Interviewer: The target is a Nudix hydrolase domain-containing protein from Corynebacterium. The two chains are these.
Target sequence: MVTTGDGWAIGVDGSRRWGTLGAAGLFLCAPAEDSAEPVVLMQHRAWWTNRGDTWALPGGAIDHGESPEQGAMRETQEETGIDPADVTVLDTLVTSRVELDHVLRREAVLPEEEHLLDPVRAMIERDGDVRQALQEQPIHHPEHGGRAVFGLGAKFWWEVLDETVTEWRYSTVIARAEHPLDFILTEESTDLRWQPLSQLEELNLMPEFRATLPEVRQRVAWLWG
Starting binder: MDEKRKRKIKLAKELMEEMMEYFEDYGDPEDAKDFKNLFKYFKENPDKAIFSKRFEKQLKQHVFLAEFEFGVDFSDEFDEIYNN

Here is the predicted structure of the unmutated complex.
Amino acid sequence: MVTTGDGWAIGVDGSRRWGTLGAAGLFLCAPAEDSAEPVVLMQHRAWWTNRGDTWALPGGAIDHGESPEQGAMRETQEETGIDPADVTVLDTLVTSRVELDHVLRREAVLPEEEHLLDPVRAMIERDGDVRQALQEQPIHHPEHGGRAVFGLGAKFWWEVLDETVTEWRYSTVIARAEHPLDFILTEESTDLRWQPLSQLEELNLMPEFRATLPEVRQRVAWLWG
Amino acid sequence: MDEKRKRKIKLAKELMEEMMEYFEDYGDPEDAKDFKNLFKYFKENPDKAIFSKRFEKQLKQHVFLAEFEFGVDFSDEFDEIYNN
Repeated sequence: MVTTGDGWAIGVDGSRRWGTLGAAGLFLCAPAEDSAEPVVLMQHRAWWTNRGDTWALPGGAIDHGESPEQGAMRETQEETGIDPADVTVLDTLVTSRVELDHVLRREAVLPEEEHLLDPVRAMIERDGDVRQALQEQPIHHPEHGGRAVFGLGAKFWWEVLDETVTEWRYSTVIARAEHPLDFILTEESTDLRWQPLSQLEELNLMPEFRATLPEVRQRVAWLWG
Repeated sequence: MDEKRKRKIKLAKELMEEMMEYFEDYGDPEDAKDFKNLFKYFKENPDKAIFSKRFEKQLKQHVFLAEFEFGVDFSDEFDEIYNN
């Protein structure tokens, strides 16, 4: 879809994040009948998905023209069937930030371009360390400016960067329903659960989500009073 | 199963077989494992997989990854499956 935020964002540490415009998830709380603490909607991801068999928030990549709140709600409705009309957004936190080396594309080095790599190839033959050679002898394509990188298949590629995008962000959208809502399980969500806020770590949580809990719980406690 | 569904399943199978070769030969182990799991799900449940939005999203992520990591553009094949 031409309006989607689909695509990989590449961190300066080499890590990958899905969503060229960032991502958002819905931290949906509801009151519990027998406790003062809220319950939180948690989603078990199917084994066949990336990082499957873990629990996380409903959510995904933010699309063009969407706020993080809109993206979180859209993905949650798609994944759970929950009607946005039953959900009230209270606050939004940026809970993960990744400094980007934002790669727009990689292009094969053409046969007529191989000579541009001669200085690096000589260093590799001498020292055997391709990463060090590229650090010491940076090579950029004369027209589009892409940098030479050594990739899979033991080949060189041109890596074109978007220097205008410097940070990927994940937004945790804190929201409330007046009671635990009904949902529809799909093949994409093998389980959905209203889990007590204090007991979230009893689930096998996606590590990136687990890391956000101290901050998110503090904000939820403040919002719920 | 109608002829349109059979066609989509055939195209997806052909695409994923070719992609699997790249992930096995050139992908890091975690990427290869993720793609293998996706392909296994498809092989066991082809009709369910082809109509699953989550499966479509996961396959798209791997198509983009193949472009970034291997320099191989599978987007036309992907679009033939989902945009026809």
Every verdict on binding here rests on computed structures and interface scores, not on laboratory measurement. The first change is Gln58Arg. What does the glutamine do beforehand?

Designer: Gln58 sits on the binder's helix 4, where it touches the target's Thr49 and its side chain hydrogen-bonds to the backbone of Asn50. The change is strongly disfavored by the calculation, so the starting design remains the incumbent. Arg58 reaches Trp48 and Thr49 but loses the bond to Asn50, and the binder's Gln61 and His62 lose theirs to Asn50 too. The new positive charge also lies close to the target's Arg45, and that repulsion probably contributes.

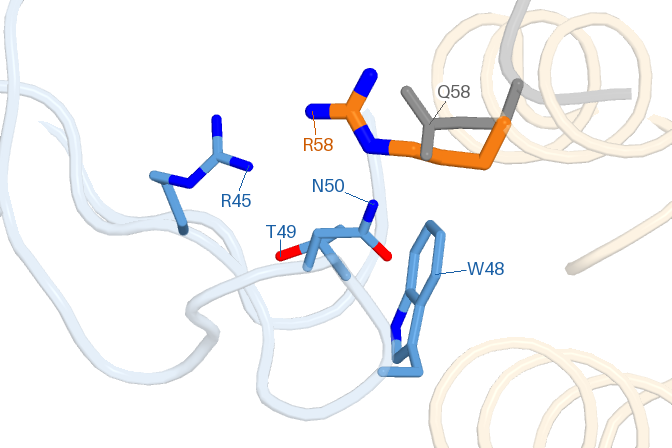
Gln58Arg, with the old side chain in gray, the new one in orange and target residues Arg45, Trp48, Thr49 and Asn50 in blue. Only one of the repeated predictions is pictured each time, with dashes for its possible hydrogen bonds; only those that persist from model to model count as bonds in the text.

Interviewer: Next is Tyr41Pro, on helix 2. What is at stake there?

Designer: Tyr41 lies against two target tryptophans, Trp47 and Trp48. Proline in its place is predicted to diminish binding, and the incumbent stays. Pro41 keeps contact with Trp48 only, and His62 loses its hydrogen bond to Asn50, although Gln58 now meets Trp48. A likely reason is that the small proline ring covers less of the tryptophan pair than tyrosine's aromatic one.

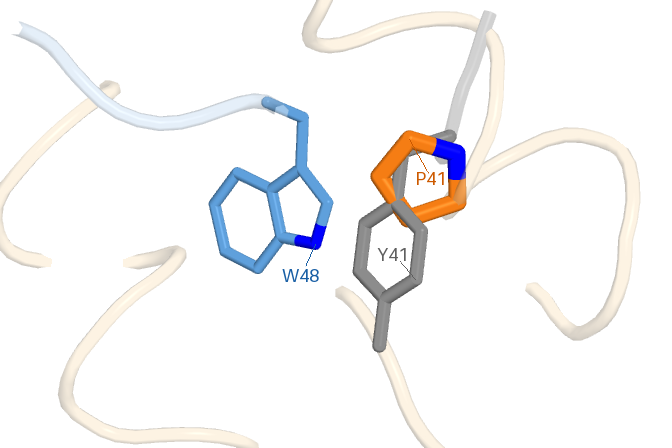
Tyr41Pro beside the target's Trp48, with the old binder laid onto the new pose.

Interviewer: The following candidate carries two changes, Asn37Phe and Phe64Trp. Where are they?

Designer: Asn37, on helix 2, touches the target's Trp47. Phe64, on helix 4, nestles among Asp6, Gly7 and Trp18. The pair is disfavored by the calculation, and neither change is kept. Phe37 still meets Trp47, while Trp64 trades Asp6 for Leu152. The whole pose shifts: Glu67 gains a salt bridge with Arg106, but Lys48, Ser52 and Lys53 lose their contacts with the target's Glu187 and Glu188. The added bulk may force that shift, though the candidate cannot say which residue is responsible.

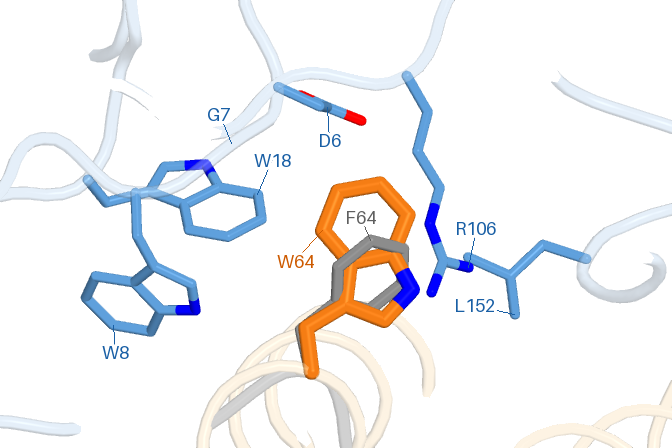
Phe64Trp with target residues Asp6, Gly7, Trp8, Trp18, Arg106 and Leu152, with the old binder laid onto the new pose.

Interviewer: Then Phe42Leu, also on helix 2. Does Phe42 meet the target at all?

Designer: Not steadily. The calculation sees almost no difference between this candidate and the incumbent, which is retained. Leu42 has no steady target contact either, and Ser52 loses a hydrogen bond to Glu188. One greasy side chain replaces another away from the target, which probably explains the small effect.

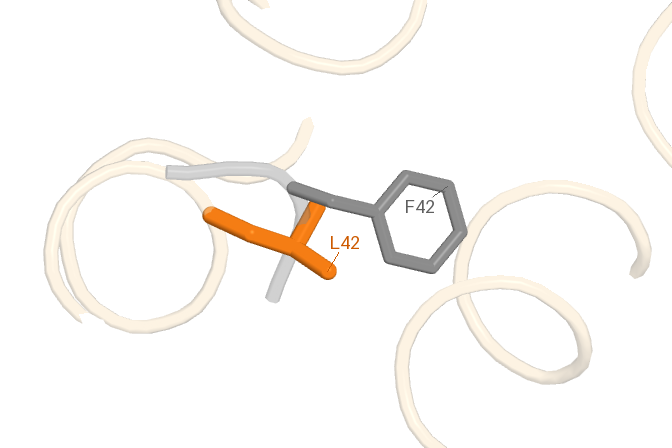
Phe42Leu, with no target residue close enough to be drawn.

Interviewer: Lys60Asn removes a charge from helix 4. What is that charge doing?

Designer: Lys60 forms a salt bridge with the target's Asp6. Even so, predicted binding hardly moves, and the lysine stays in the incumbent. Asn60 makes a hydrogen bond to Asp6, while Ser52 loses its bond to Glu188. Presumably a polar partner for Asp6 can stand in for a charged one.

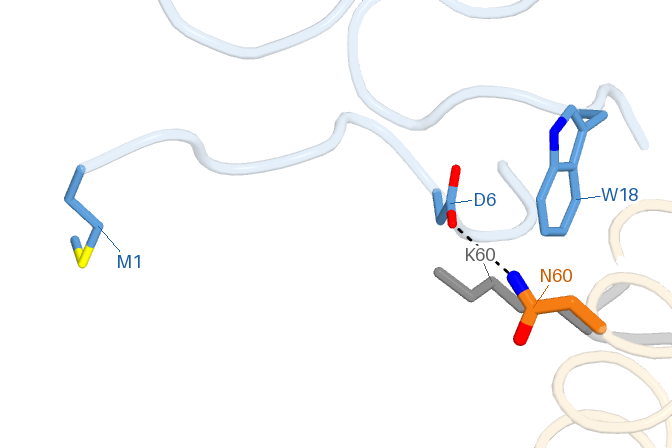
Lys60Asn with target residues Met1, Asp6 and Trp18.

Interviewer: Gly27Tyr puts a large ring in the loop between helices 1 and 2. What does the glycine touch?

Designer: Gly27 only grazes the target's Leu152. The change is predicted to boost binding, and the candidate carrying Tyr27 becomes the incumbent. Oddly, Tyr27 has no steady target contact of its own. Elsewhere, Asp31 adds a salt bridge with Arg51 and Gln58 touches Asn50, while Lys53 loses its backbone hydrogen bond to Glu188. The extra salt bridge may help, but the contacts do not show how Tyr27 would bring it about.

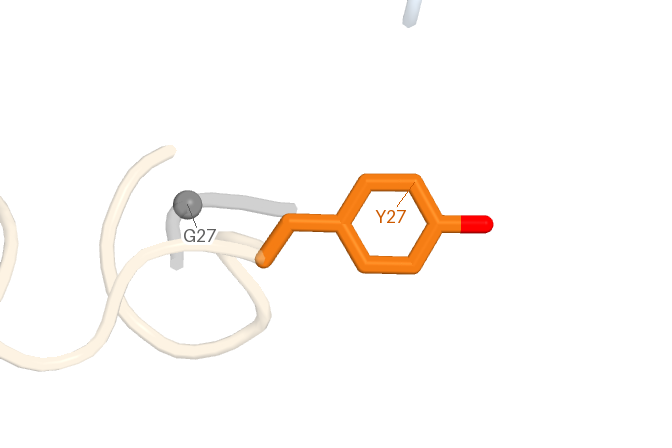
Gly27Tyr, with the old binder laid onto the new pose and no target residue close enough to be drawn.

Interviewer: Now two changes on helix 4 together, Arg54Leu and Phe68Ile. What do the old residues contribute?

Designer: Arg54 has a salt bridge with the target's Glu79, touches Trp48, Thr49 and Glu188, and hydrogen-bonds to Glu188 through its backbone. Phe68 rests against Ile10 and Leu104, with a backbone hydrogen bond to Arg106. The pair is favored by the calculation, and both changes enter the incumbent. Leu54 gives up the salt bridge but still covers Trp48 and Thr49, and its backbone now bonds to Glu187. Ile68 meets Trp8 and Ile10. Greasy side chains plausibly suit these largely nonpolar neighbors, but the two changes are never tested apart, so neither earns the credit alone.

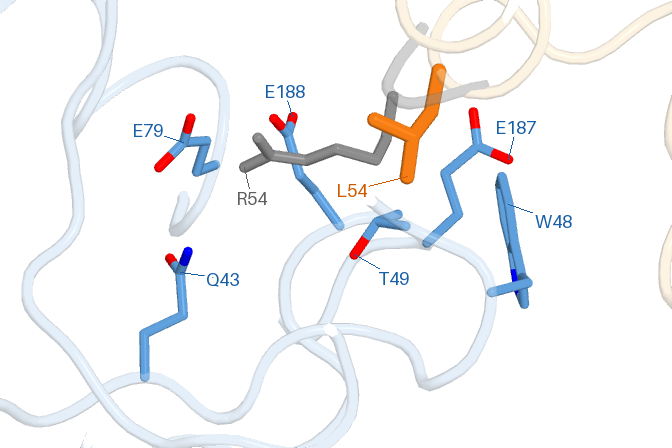
Arg54Leu with target residues Gln43, Trp48, Thr49, Glu79, Glu187 and Glu188.

Interviewer: Another pair on the same helix: Leu65Ile and Glu67Tyr. What are their starting roles?

Designer: Leu65 sits against the target's Trp8 and Arg16, whereas Glu67 has no steady contact. Together the changes are predicted to diminish binding, and the incumbent stands. Ile65 keeps both of its neighbors and Tyr67 gains Arg105, yet the pose shifts and Glu69 loses touch with Arg16. That lost contact may matter, but the pair leaves the cause unassigned.

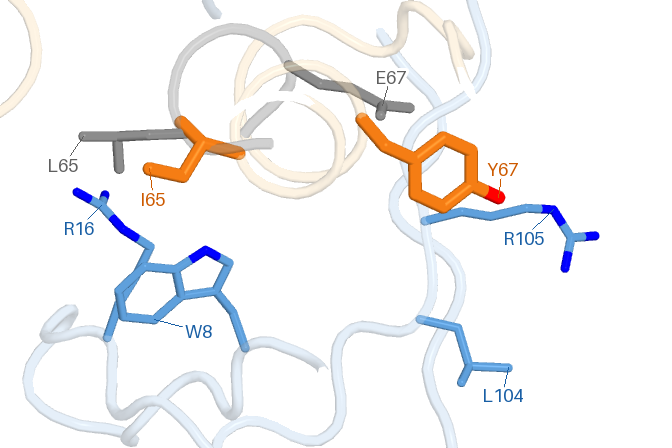
Leu65Ile and Glu67Tyr with target residues Trp8, Arg16, Leu104 and Arg105.

Interviewer: Lys53Tyr comes next, at the start of helix 4. Is the lysine busy?

Designer: Only marginally; it skims the target's Glu187. Still, tyrosine here is disfavored by the calculation, and Lys53 stays. Tyr53 makes equally slight contact with Glu78 and Glu188. A positive charge among so many glutamates is probably worth more than an uncharged ring.

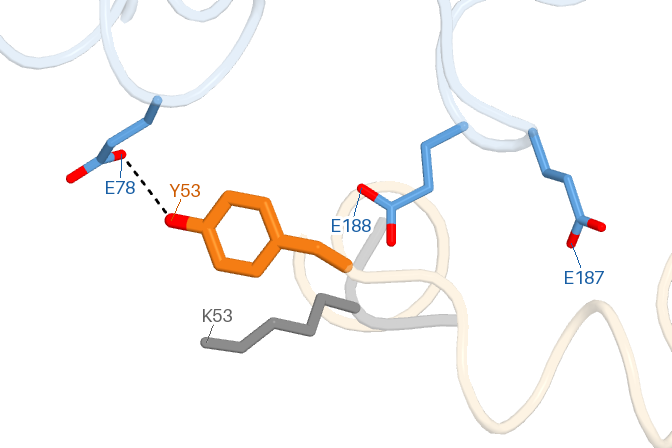
Lys53Tyr with target residues Glu78, Glu187 and Glu188.

Interviewer: Position 41 returns with Tyr41Thr. Does the tyrosine still do the same job?

Designer: Yes, it lies against Trp47 and Trp48. Threonine is predicted to bind less well, so the incumbent keeps its tyrosine. Thr41 touches both tryptophans, and other residues even gain contacts, including a hydrogen bond from Tyr26 to Arg16. Threonine is smaller and lacks an aromatic ring, so it likely makes a poorer partner for the tryptophans.

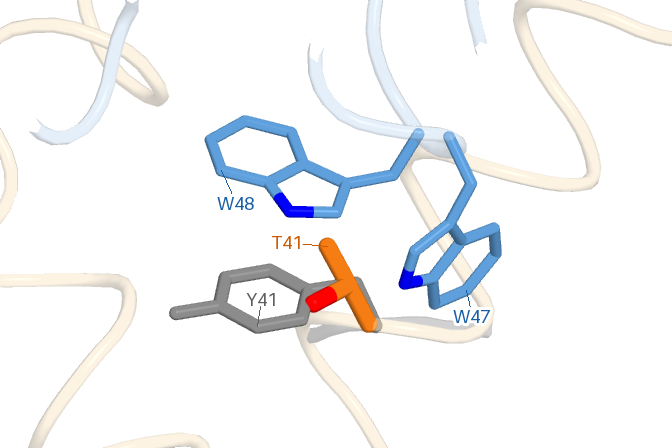
Tyr41Thr with the target's Trp47 and Trp48, with the old binder laid onto the new pose.

Interviewer: Val72Ile adds a little bulk in the loop after helix 4. What does Val72 meet?

Designer: Nothing on the target in any steady way. The prediction is essentially level with the incumbent, which is kept. Ile72 finds no steady contact either, so a near-identical greasy side chain away from the interface would be expected to change little.

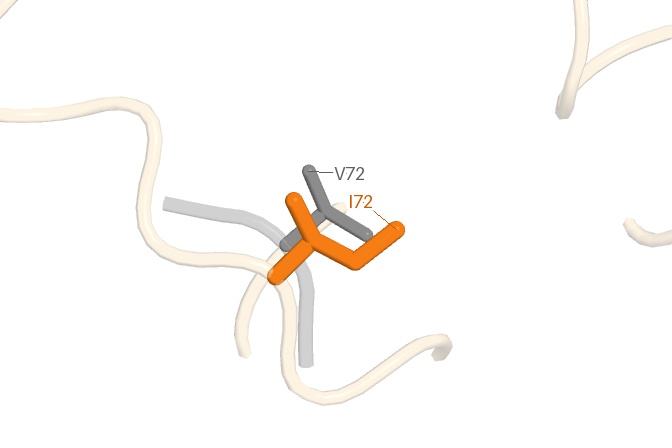
Val72Ile, with no target residue close enough to be drawn.

Interviewer: Phe55Val trims a ring on helix 4. What does that ring touch?

Designer: The target's Trp48. Predicted binding comes out about equal, and Phe55 remains in the incumbent. Val55 still meets Trp48, and Lys57 gains a salt bridge with Glu75. A smaller nonpolar side chain seems to be enough here.

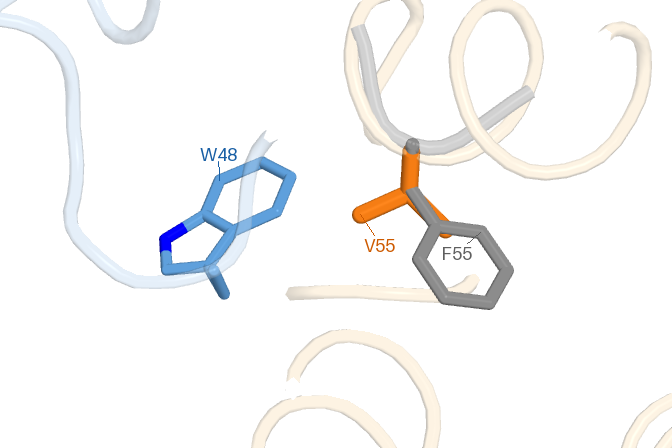
Phe55Val beside the target's Trp48.

Interviewer: Leu54Trp revisits a recently changed position. What does Leu54 hold now?

Designer: It touches Trp48, Thr49, Glu187 and Glu188, with a backbone hydrogen bond to Glu187. Tryptophan is strongly disfavored by the calculation, and Leu54 stays. Trp54 loses Trp48 and Thr49, meeting Glu79 and Glu188 instead. The pose shifts and Glu69 lets go of Arg16, despite a new salt bridge between Lys57 and Glu75. The side chain is probably too large for the space leucine fills.

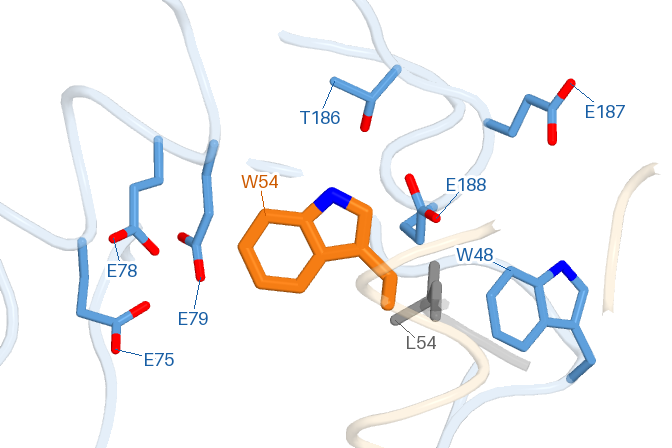
Leu54Trp with target residues Trp48, Glu75, Glu78, Glu79, Thr186, Glu187 and Glu188.

Interviewer: Then a pair across two helices, Asn37Val and Phe55His. What do they replace?

Designer: Asn37 touches Trp47, and Phe55 touches Trp48. The combination is predicted to diminish binding, leaving the incumbent in place. Val37 reaches both tryptophans and His55 still meets Trp48, but Asp31 loses its salt bridge with Arg51. That loss is a plausible cause, though which change provokes it remains open.

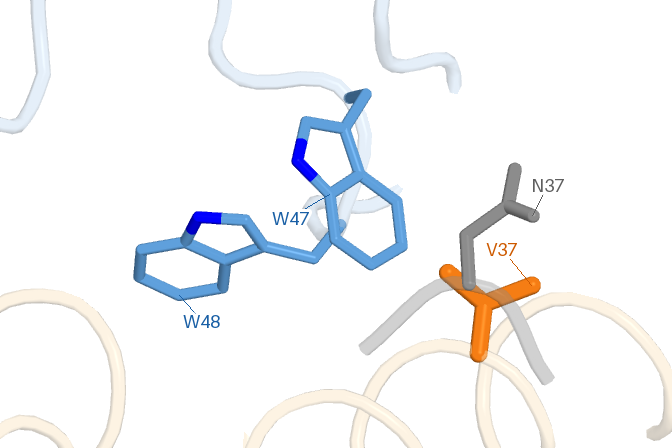
Asn37Val with the target's Trp47 and Trp48.

Interviewer: Tyr41Phe keeps the ring, and it arrives with Leu65Ile. What are the two old residues touching?

Designer: Tyr41 covers Trp47 and Trp48; Leu65 covers Trp8 and Arg16. The calculation disfavors the pair, and the incumbent holds. Both new residues keep those same neighbors, but the pose shifts and Lys60 loses its salt bridge with Asp6. The contacts alone do not settle why, or which change is to blame.

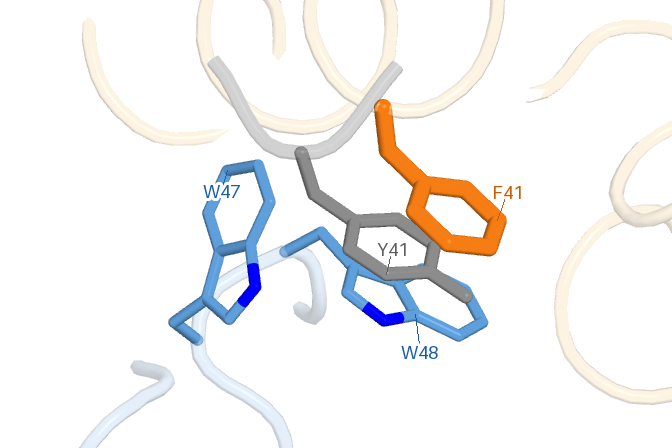
Tyr41Phe with the target's Trp47 and Trp48.

Interviewer: Phe64Tyr and Leu65Phe come together on helix 4. What is there beforehand?

Designer: Phe64 sits among Asp6, Gly7 and Trp18, and Leu65 against Trp8 and Arg16. This candidate is predicted to bind about as well as the incumbent, which does not change. Tyr64 and Phe65 keep all those neighbors, and Tyr26 gains a hydrogen bond to Arg16. The preserved contacts fit the level result.

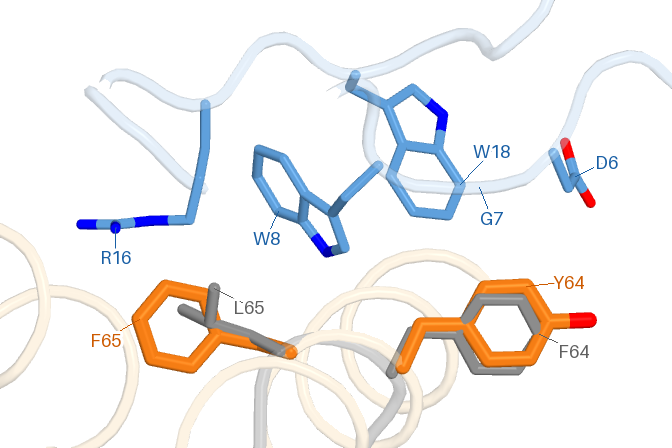
Phe64Tyr and Leu65Phe with target residues Asp6, Gly7, Trp8, Arg16 and Trp18.

Interviewer: And Asp28Leu, in the loop before helix 2?

Designer: Asp28 just brushes the target's Arg16. Leucine is strongly disfavored by the calculation, and the aspartate stays. The model cannot place this candidate on the target with confidence, so there are no new contacts to interpret. Losing a negative charge near an arginine may be part of the reason.

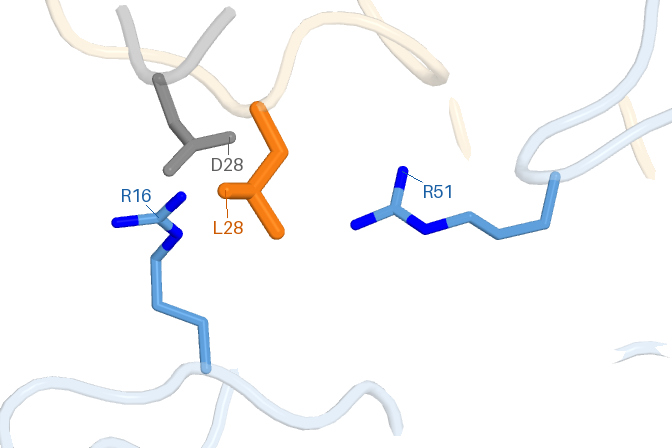
Asp28Leu with target residues Arg16 and Arg51, with the variant laid onto the earlier design's pose.

Interviewer: Which design stands at the end?

Designer: The one carrying Gly27Tyr, Arg54Leu and Phe68Ile. It is predicted to bind far better than the starting design, with a confidently modelled interface.
Final binder: MDEKRKRKIKLAKELMEEMMEYFEDYYDPEDAKDFKNLFKYFKENPDKAIFSKLFEKQLKQHVFLAEIEFGVDFSDEFDEIYNN

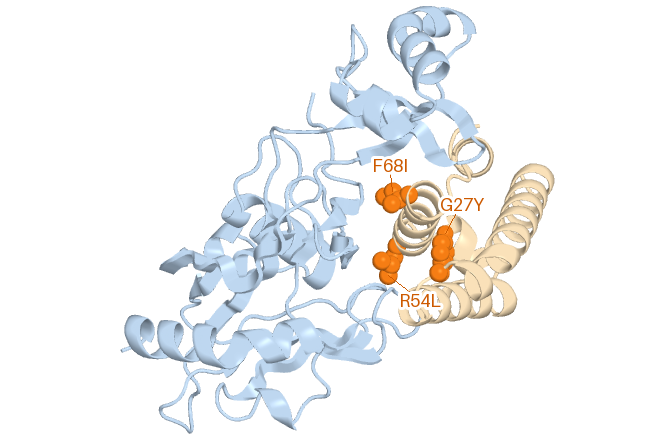
The whole final complex, with the target in pale blue, the binder in pale orange and the side chains that differ from the start as orange spheres.

Interviewer: So what does this target want from a binder?

Designer: The predictions favor an aromatic residue at 41 against Trp47 and Trp48; tyrosine outranks proline and threonine, while phenylalanine is tried only alongside another change. At 54 they favor leucine, with the caveat that it arrives together with Ile68; tryptophan there is clearly one to avoid. Gln58 should keep its bond to Asn50, and a positive charge there, near Arg45, is best avoided.

Charge matters at the edges. The predictions favor aspartate at 28 near Arg16 and lysine at 53 near the glutamates, while position 60 accepts lysine or asparagine opposite Asp6. In the final model, Asp31 pairs with Arg16 and Arg51, and Glu69 with Arg16, so acidic residues look well suited there, although neither is varied.

Positions 64 and 65 face Trp18 and Trp8 and accept Tyr64 with Phe65. Ile65 appears only in disfavored pairs, so its own effect is unresolved, as are those of Phe37 and Val37. Position 55 tolerates phenylalanine or valine, and 42 and 72 tolerate similar greasy swaps. Tyr27 is favored over glycine, for reasons the contacts leave unclear.